# Tuning an antibody against DNA damage-inducible protein I

One arginine stands out in this site on DNA damage-inducible protein I: both chains of the starting antibody Fv meet it, through packing, hydrogen bonds and a salt bridge. All structures and outcomes here come from a prediction model, with nothing measured in a lab.

Target: MFVELIYDKRNFAGLPGARETILNELTKRMQRIFPEAEVRVKPMMTLPAINTDASKHEKELISRTVQEMFEEADMWLTEE

Starting design: VH: EVTLKESGPALVKPTQTLTLTCTFSGFRGALKIMTVGWIRQPPGKALEWLANIHGNSDKVYNPSLKNRLTISKDTSKNQVVLTMTNMDPVDTATYYCARVFMGYFNVWGQGTMVTVSS VL: DIQMTQSPSSLSASVGDRVTITCLASEDISNYLAWYQQKPGKAPKLLIYAAELLESGVPSRFSGSGSGTDYTLTISSLQPEDFATYYCQQMYNDHATFGGGTKVEIK

Predicted complex (target, then binder):
């Protein structure tokens, strides 16, 4: 299984090292639910997307995990 | 968990400028990393998107209304502000703010009704 | 800009009926499509995102399908609480566009 998050650069432009920080947190959260998942992140000037070979039900869980990750961003994304 | 609440006048006279504020109950600085939009709905009619503002303050406007709209934010107050100039009775609507996530409005405020009349 | 044509504008149905609502986009929106339910006096509620994915807490009788320009919301067995207005929405081109809405009424 692979999971690639395309994230919108417009929401992280003032945060140096955001790509690495997002990758580390997403990898941690994905491997709790899919231990064998290969995780990638890609910054783009576009609306976010999740690219994956996961099933529909797995995609729903991945998408919810990504949503929860960013709702909890004060816990892992602490740069001013 | 993010919640949103709209505030502003219930009544505006024709030609006046409407100013609406969306206040977030999330952590301080959340607006640096999220997209917020405004949507309106005239009574008995369909939803109409107005504008989005991104974490870096890039702005996107509905092309049919862009010359009347200004969206801005104050990240220290967790507030997004929408202004709409030259109000007309046809602009009478409920105005919503909403969080944009992955291109969808996943969290909505309760809405605020704005009536434009003499 | 991308236009969303939603049909029907209204329908009457009985509890237990299968209900189908369609949206046609004026150009390919690559599954960047959401469905919302709205009850009178309330804000819209997200039901389906990415054309087919069910939002958390939404009953499994709701399903989304389609691709390209043609998208469908299906309610497999209509319940009393499902009488509402439904909207589709795209944001593929960074501009949000809603369909005109479908009012689902009790027969």
């Amino acid at each position: 299984m692979f999971v690639e998050l395309i994230y919108d650069k417009r929401n992280f432009a003032g945060l140096p090292g955001a790509r690495e920080t997002i990758l580390n947190e997403l990898t941690k959260r994905m491997q709790r639910i899919f231990p064998e998942a290969e995780v990638r992140v890609k910054p783009m000037m576009t609306l976010p997307a999740i690219n994956t070979d996961a099933s529909k039900h797995e995609k729903e869980l991945i998408s919810r995990t990504v949503q929860e990750m960013f709702e909890e961003a004060d816990m892992w994304l602490t740069e001013e | 968990e993010v919640t949103l609440k709209e505030s502003g006048p219930a009544l505006v006279k024709p030609t006046q400028t409407l100013t609406l504020t969306c206040t977030f109950s999330g952590f301080r600085g959340a607006l640096k990393i999220m997209t917020v939009g405004w949507i309106r709905q005239p009574p008995g009619k369909a939803l109409e998107w107005l504008a989005n503002i991104h974490g870096n303050s890039d702005k996107v406007y509905n092309p049919s209304l862009k010359n009347r709209l200004t969206i801005s934010k104050d990240t220290s107050k967790n507030q997004v502000v929408l202004t709409m100039t030259n109000m007309d009775p046809v602009d009478t609507a409920t105005y919503y703010c909403a969080r944009v996530f992955m291109g969808y409005f996943n969290v909505w405020g309760q809405g605020t009704m704005v009536t434009v009349s003499s | 800009d991308i236009q969303m044509t939603q049909s029907p504008s209204s329908l009457s149905a009985s509890v237990g009926d299968r209900v189908t609502i369609t949206c046609l986009a004026s150009e390919d929106i690559s599954n960047y499509l959401a469905w919302y339910q709205q009850k009178p006096g309330k804000a819209p509620k997200l039901l389906i995102y990415a054309a087919e994915l069910l939002e958390s807490g939404v009953p499994s009788r709701f399903s989304g399908s389609g691709s390209g320009t043609d998208y469908t919301l299906t309610i497999s067995s209509l319940q009393p609480e499902d009488f509402a207005t439904y909207y589709c929405q795209q944001m593929y081109n960074d501009h949000a566009t809603f369909g005109g809405g479908t009012k689902v009424e009790i027969k």

The prefixes H: and L: mark the antibody's heavy and light chains, each numbered sequentially. Target residues, such as that arginine, R10, have no prefix. Each mutant is made from and compared with the reference, the best design so far.

## 1. What does H:G29S do in CDR-H1?

H:G29 has no steady contact with the target. Predicted affinity is about the same with serine, so the starting design remains the reference. The added hydroxyl finds no lasting partner.

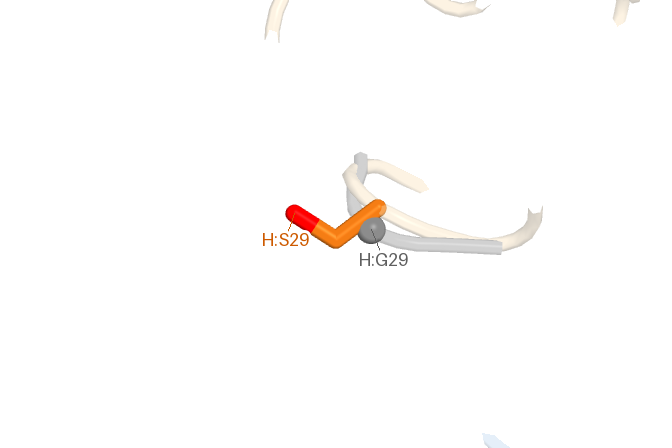
H:G29S, with no target residue near enough to draw; close-ups show old side chains in gray, new ones in orange and target residues in blue. Throughout, dashed lines are the polar contacts of just the one model drawn; the discussion ignores those that don't recur across predictions.

## 2. How does H:I33H affect a hydrophobic contact?

H:I33 rests against F12 and L77. The modelled interface improves, and this mutant becomes the reference. Histidine keeps L77, trades F12 for L15 and hydrogen-bonds to the backbone of N11. Its ring probably suits a spot where leucine side chains lie beside a polar backbone group.

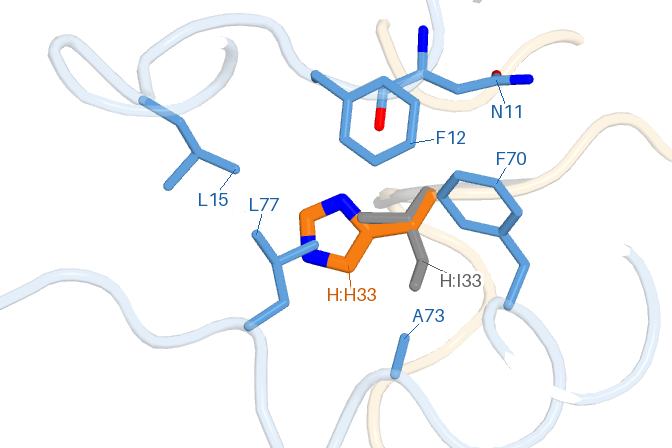
H:I33H among N11, F12, L15 and L77.

## 3. Does H:K32R matter to a salt bridge?

H:K32 pairs with E79. The mutant is level with the reference by the score and is set aside. Arginine forms the same bridge, suggesting that either positive group serves.

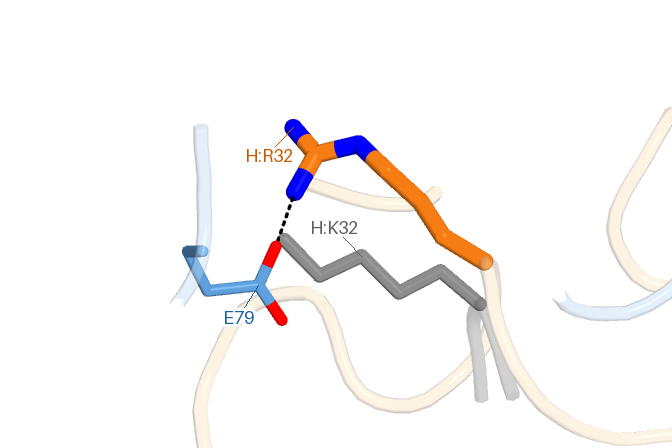
H:K32R beside E79.

## 4. What follows when H:G55Q adds a side chain?

The backbone of H:G55, in CDR-H2, hydrogen-bonds to N11. The swap is predicted to impair binding, so glycine stays. Glutamine lies against N11, but the bonds to that residue from H:G55, H:H33 and H:T35 disappear, and H:H33 shifts from L77 toward A73 and D74. The added bulk probably crowds a closely fitted polar network.

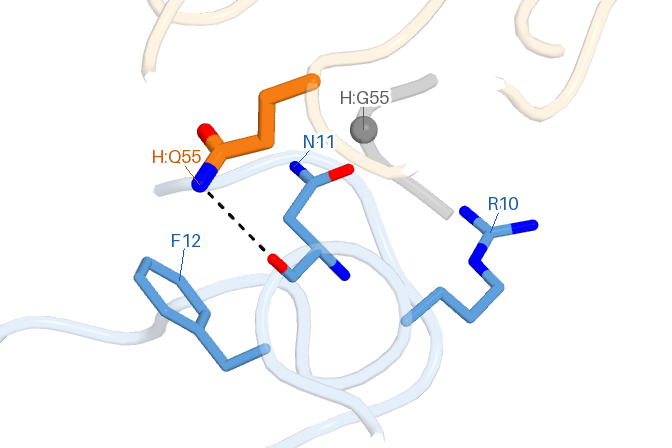
H:G55Q with R10, N11 and F12.

## 5. How do the rings of H:N56Y + L:Y32W + L:L53H fare?

H:N56 touches R10 and shares a backbone hydrogen bond with it. L:Y32 grazes L47, P48 and A49, while L:L53 sits against K59 and E60. Predicted affinity is far lower, and none of the swaps is kept.

H:Y56 retains the backbone bond but now leans on N11, F12 and G14. L:W32 settles against L47, P48 and A49, and L:H53 adds a hydrogen bond to E60. These contacts do not explain the loss, and no single swap can be blamed.

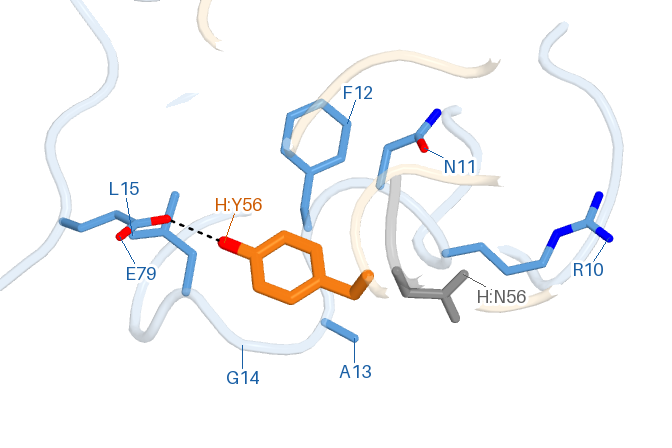
H:N56Y near R10, N11, F12 and G14.

## 6. What is the effect of H:R28K?

H:R28, in CDR-H1, has no regular partner on the target. The modelled interface is about as good as before, and arginine stays. Lysine preserves the charge and likewise makes no steady contact.

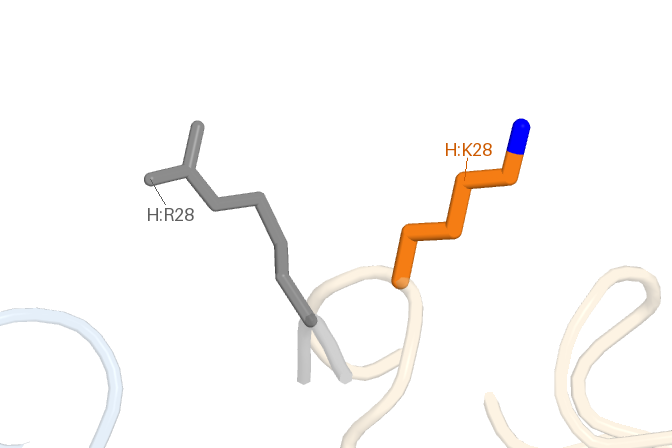
H:R28K, with the old binder overlaid on the new pose and no target residue near enough to draw.

## 7. What does L:S56Y change in CDR-L2?

In the reference, L:S56 only brushes R64. Predicted affinity hardly moves, so the swap is left behind. Tyrosine does lie against R64, but that extra contact seems to count for little.

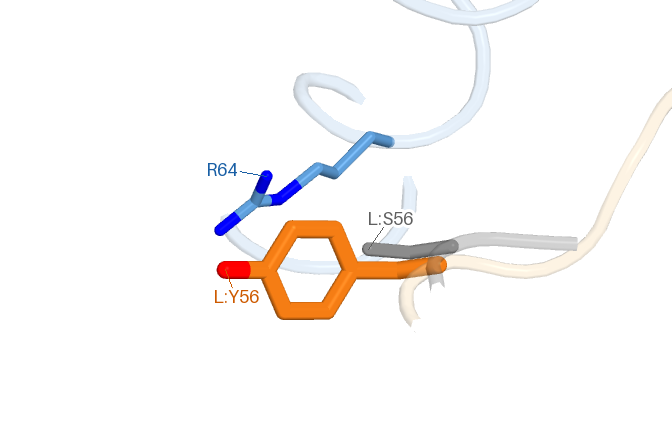
L:S56Y next to R64.

## 8. What does H:G29S do with H:H33 in place?

H:G29 still lacks a steady contact. This time the swap is predicted to improve binding, and it joins the reference. Serine hydrogen-bonds to the backbone of F70, while neighbouring H:R28 gains backbone-to-backbone bonds with A73 and D74. Since the same swap is neutral alongside H:I33, the histidine may position the loop so that serine can fasten it to the target helix.

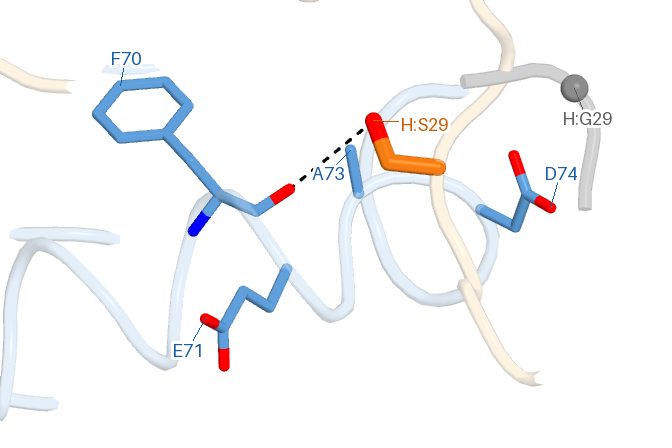
H:G29S near F70, E71, A73 and D74, with the old binder overlaid on the new pose.

## 9. How does the interface respond to L:L53Y?

L:L53, in CDR-L2, lies against K59 and E60. The modelled interface deteriorates sharply, and leucine is retained. Tyrosine touches the same pair, yet across the interface H:R28 and H:S29 lose their bonds to A73, D74 and F70. The larger ring may alter how the whole antibody sits.

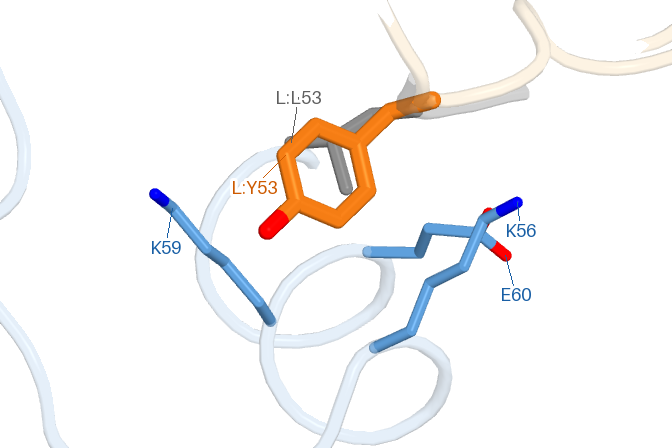
L:L53Y with K56, K59 and E60.

## 10. And how does it respond to L:L53I?

Here the leucine on K59 and E60 gives way to its isomer. The mutant is inferior by the score and is dropped. Isoleucine reaches both residues, but the backbone of L:L54 loses its hydrogen bond to E60. Shape appears to matter as well as size, since isoleucine branches closer to the backbone.

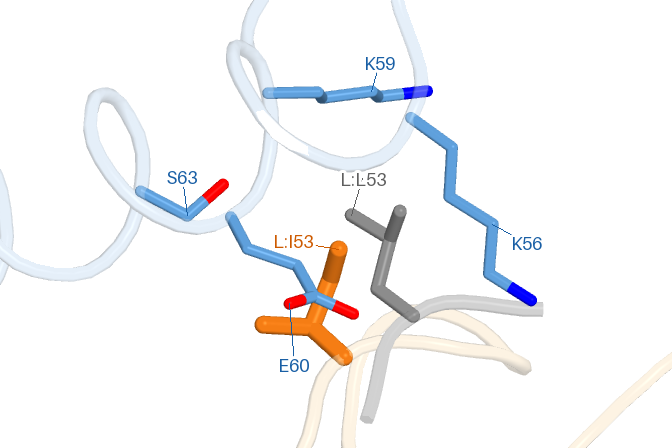
L:L53I with K56, K59, E60 and S63.

## 11. What does H:K32R do alongside H:S29?

H:K32 still forms its salt bridge with E79. Again predicted affinity is essentially unchanged, and the reference stands. Arginine keeps the bridge and adds packing against E79, to no evident benefit.

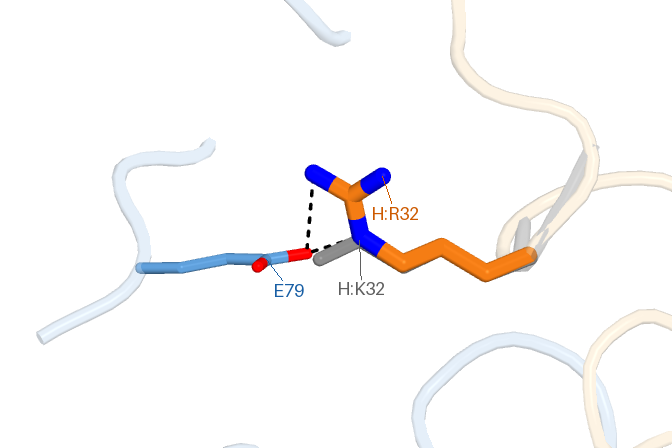
H:K32R and the target's E79.

## 12. What happens when H:R28S shortens a side chain?

H:R28 now bonds through its backbone to those of A73 and D74. Predicted affinity is lower with serine, which is not kept. It only skims E71 and D74, and H:S29 loses its bond to F70. Although the lost bonds all involve backbone atoms, a long side chain may help hold the loop where they can form.

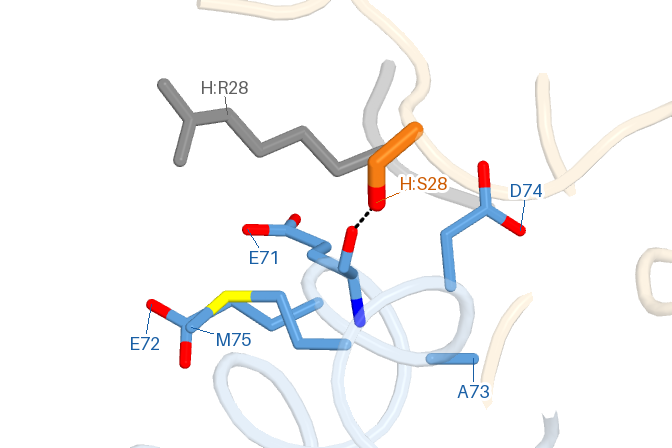
H:R28S by the stretch from E71 to M75.

## 13. What comes of H:K32R + H:H54Y + H:Y104R?

H:K32 pairs with E79, H:H54 touches and hydrogen-bonds to R10, and H:Y104 in CDR-H3 makes glancing contact with S63 and Q67. The mutant is superior by the score, so all three swaps enter the reference.

H:R32 leaves E79 and just reaches N11, H:Y54 rests on R10 without the hydrogen bond, and H:R104 bonds to Q67. Elsewhere, H:M102 gains the target's L5, and L:Y32 replaces L:M91 against L47, also bonding to its backbone. A closer fit in that region may contribute, but this mutant alone cannot divide the credit.

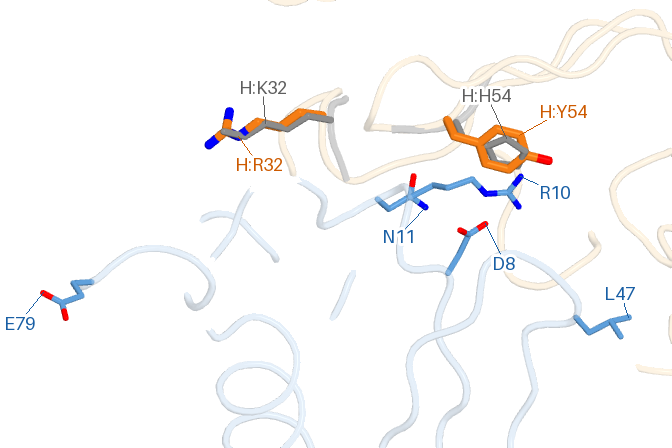
H:H54Y and H:K32R with R10, N11, L47 and E79.

## 14. Where does H:Y54D + H:N56Y + L:Y49K lead?

H:Y54 and H:N56 both hold R10, while the framework residue L:Y49 touches and hydrogen-bonds to S63. The combination is predicted to impair binding severely and is discarded. The model cannot place the antibody reliably, so there are no new contacts to interpret. H:N56Y also appears in mutant 5, which makes it suspect, but it is not tested alone.

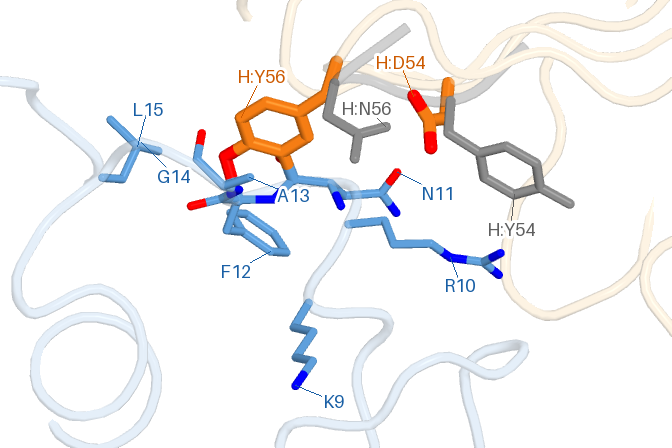
H:N56Y and H:Y54D near the stretch from K9 to L15.

## 15. How does H:R28L + H:H33V + H:S57D compare?

H:R28 bonds to A73 and D74 and touches M75. H:H33 engages N11, L15 and L77, whereas H:S57 has no steady partner. The modelled interface deteriorates, leaving the reference in place.

Neither H:L28 nor H:D57 holds a contact, and H:V33 touches only F12. H:S29 and H:A30 lose their bonds to F70 and D74, although H:F27 picks up A73 and D74 and H:Y54 reaches D8. A loosened CDR-H1 is a plausible cause, though the swaps cannot be separated.

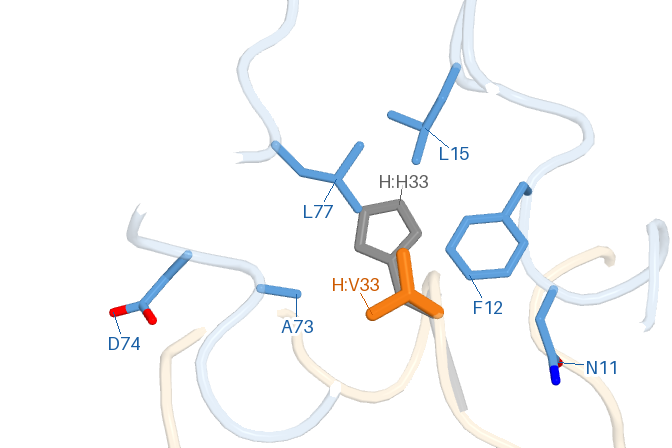
H:H33V among N11, F12, L15 and L77.

## 16. What does the reversal H:Y54H show?

H:Y54 lies against R10. With histidine restored, predicted affinity is lower, so tyrosine stays. The hydrogen bond to R10 returns, L:M91 regains L47 and L:E52 pairs with K59, but H:M102 loses L5 and L:Y32 loses L47. This isolates a benefit of tyrosine in this background, probably through how it seats the surrounding loops.

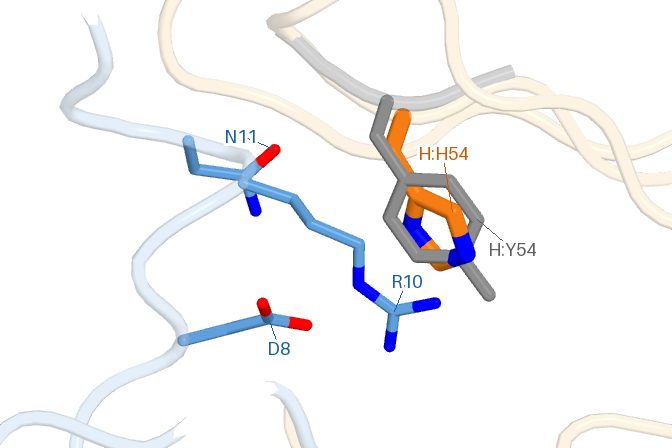
H:Y54H with D8, R10 and N11.

## What does this target want from a binder?

The best design is mutant 13, carrying H:G29S + H:K32R + H:I33H + H:H54Y + H:Y104R. It is far superior to the start by the score, and its interface is modelled with confidence.

Final design: VH: EVTLKESGPALVKPTQTLTLTCTFSGFRSALRHMTVGWIRQPPGKALEWLANIYGNSDKVYNPSLKNRLTISKDTSKNQVVLTMTNMDPVDTATYYCARVFMGRFNVWGQGTMVTVSS VL: DIQMTQSPSSLSASVGDRVTITCLASEDISNYLAWYQQKPGKAPKLLIYAAELLESGVPSRFSGSGSGTDYTLTISSLQPEDFATYYCQQMYNDHATFGGGTKVEIK

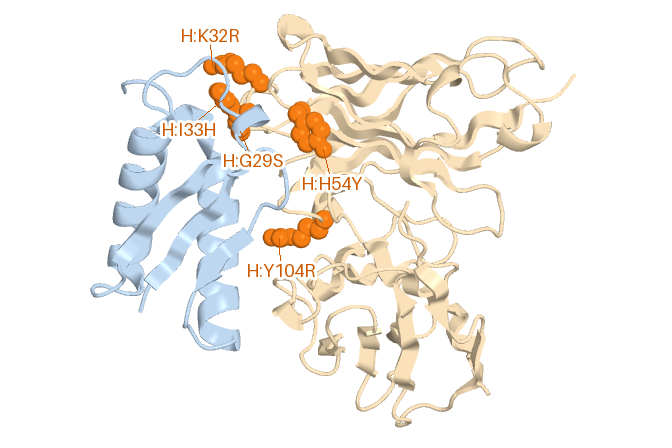
The final complex, with the target pale blue, the binder pale orange and side chains that differ from the start as orange spheres.

The predictions favor a close fit around R10 and N11. Tyrosine at H:54 joins H:N56, H:D58 and the salt-bridging L:D94 at R10. N11 takes hydrogen bonds from H:T35, a compact glycine at H:55 and a histidine at H:33 that also covers nearby leucines. With that histidine present, serine at H:29 and arginine at H:28 tie CDR-H1 to the backbone of F70, A73 and D74.

Along the helix, the models place aromatic H:F101 on V66, Q67 and F70, positive H:R99 at E71 and L:Y49 at S63, while H:M102 and L:Y32 cover L47 to I50. None of these is varied alone, and the separate value of H:R32 and H:R104 in the final design is unsettled. At L:53, leucine is preferred.

The predictions argue against glutamine's bulk at H:55, tyrosine or isoleucine at L:53, and serine at H:28. Across this site, they tend to favor preserving backbone hydrogen bonds over simply adding side-chain contact.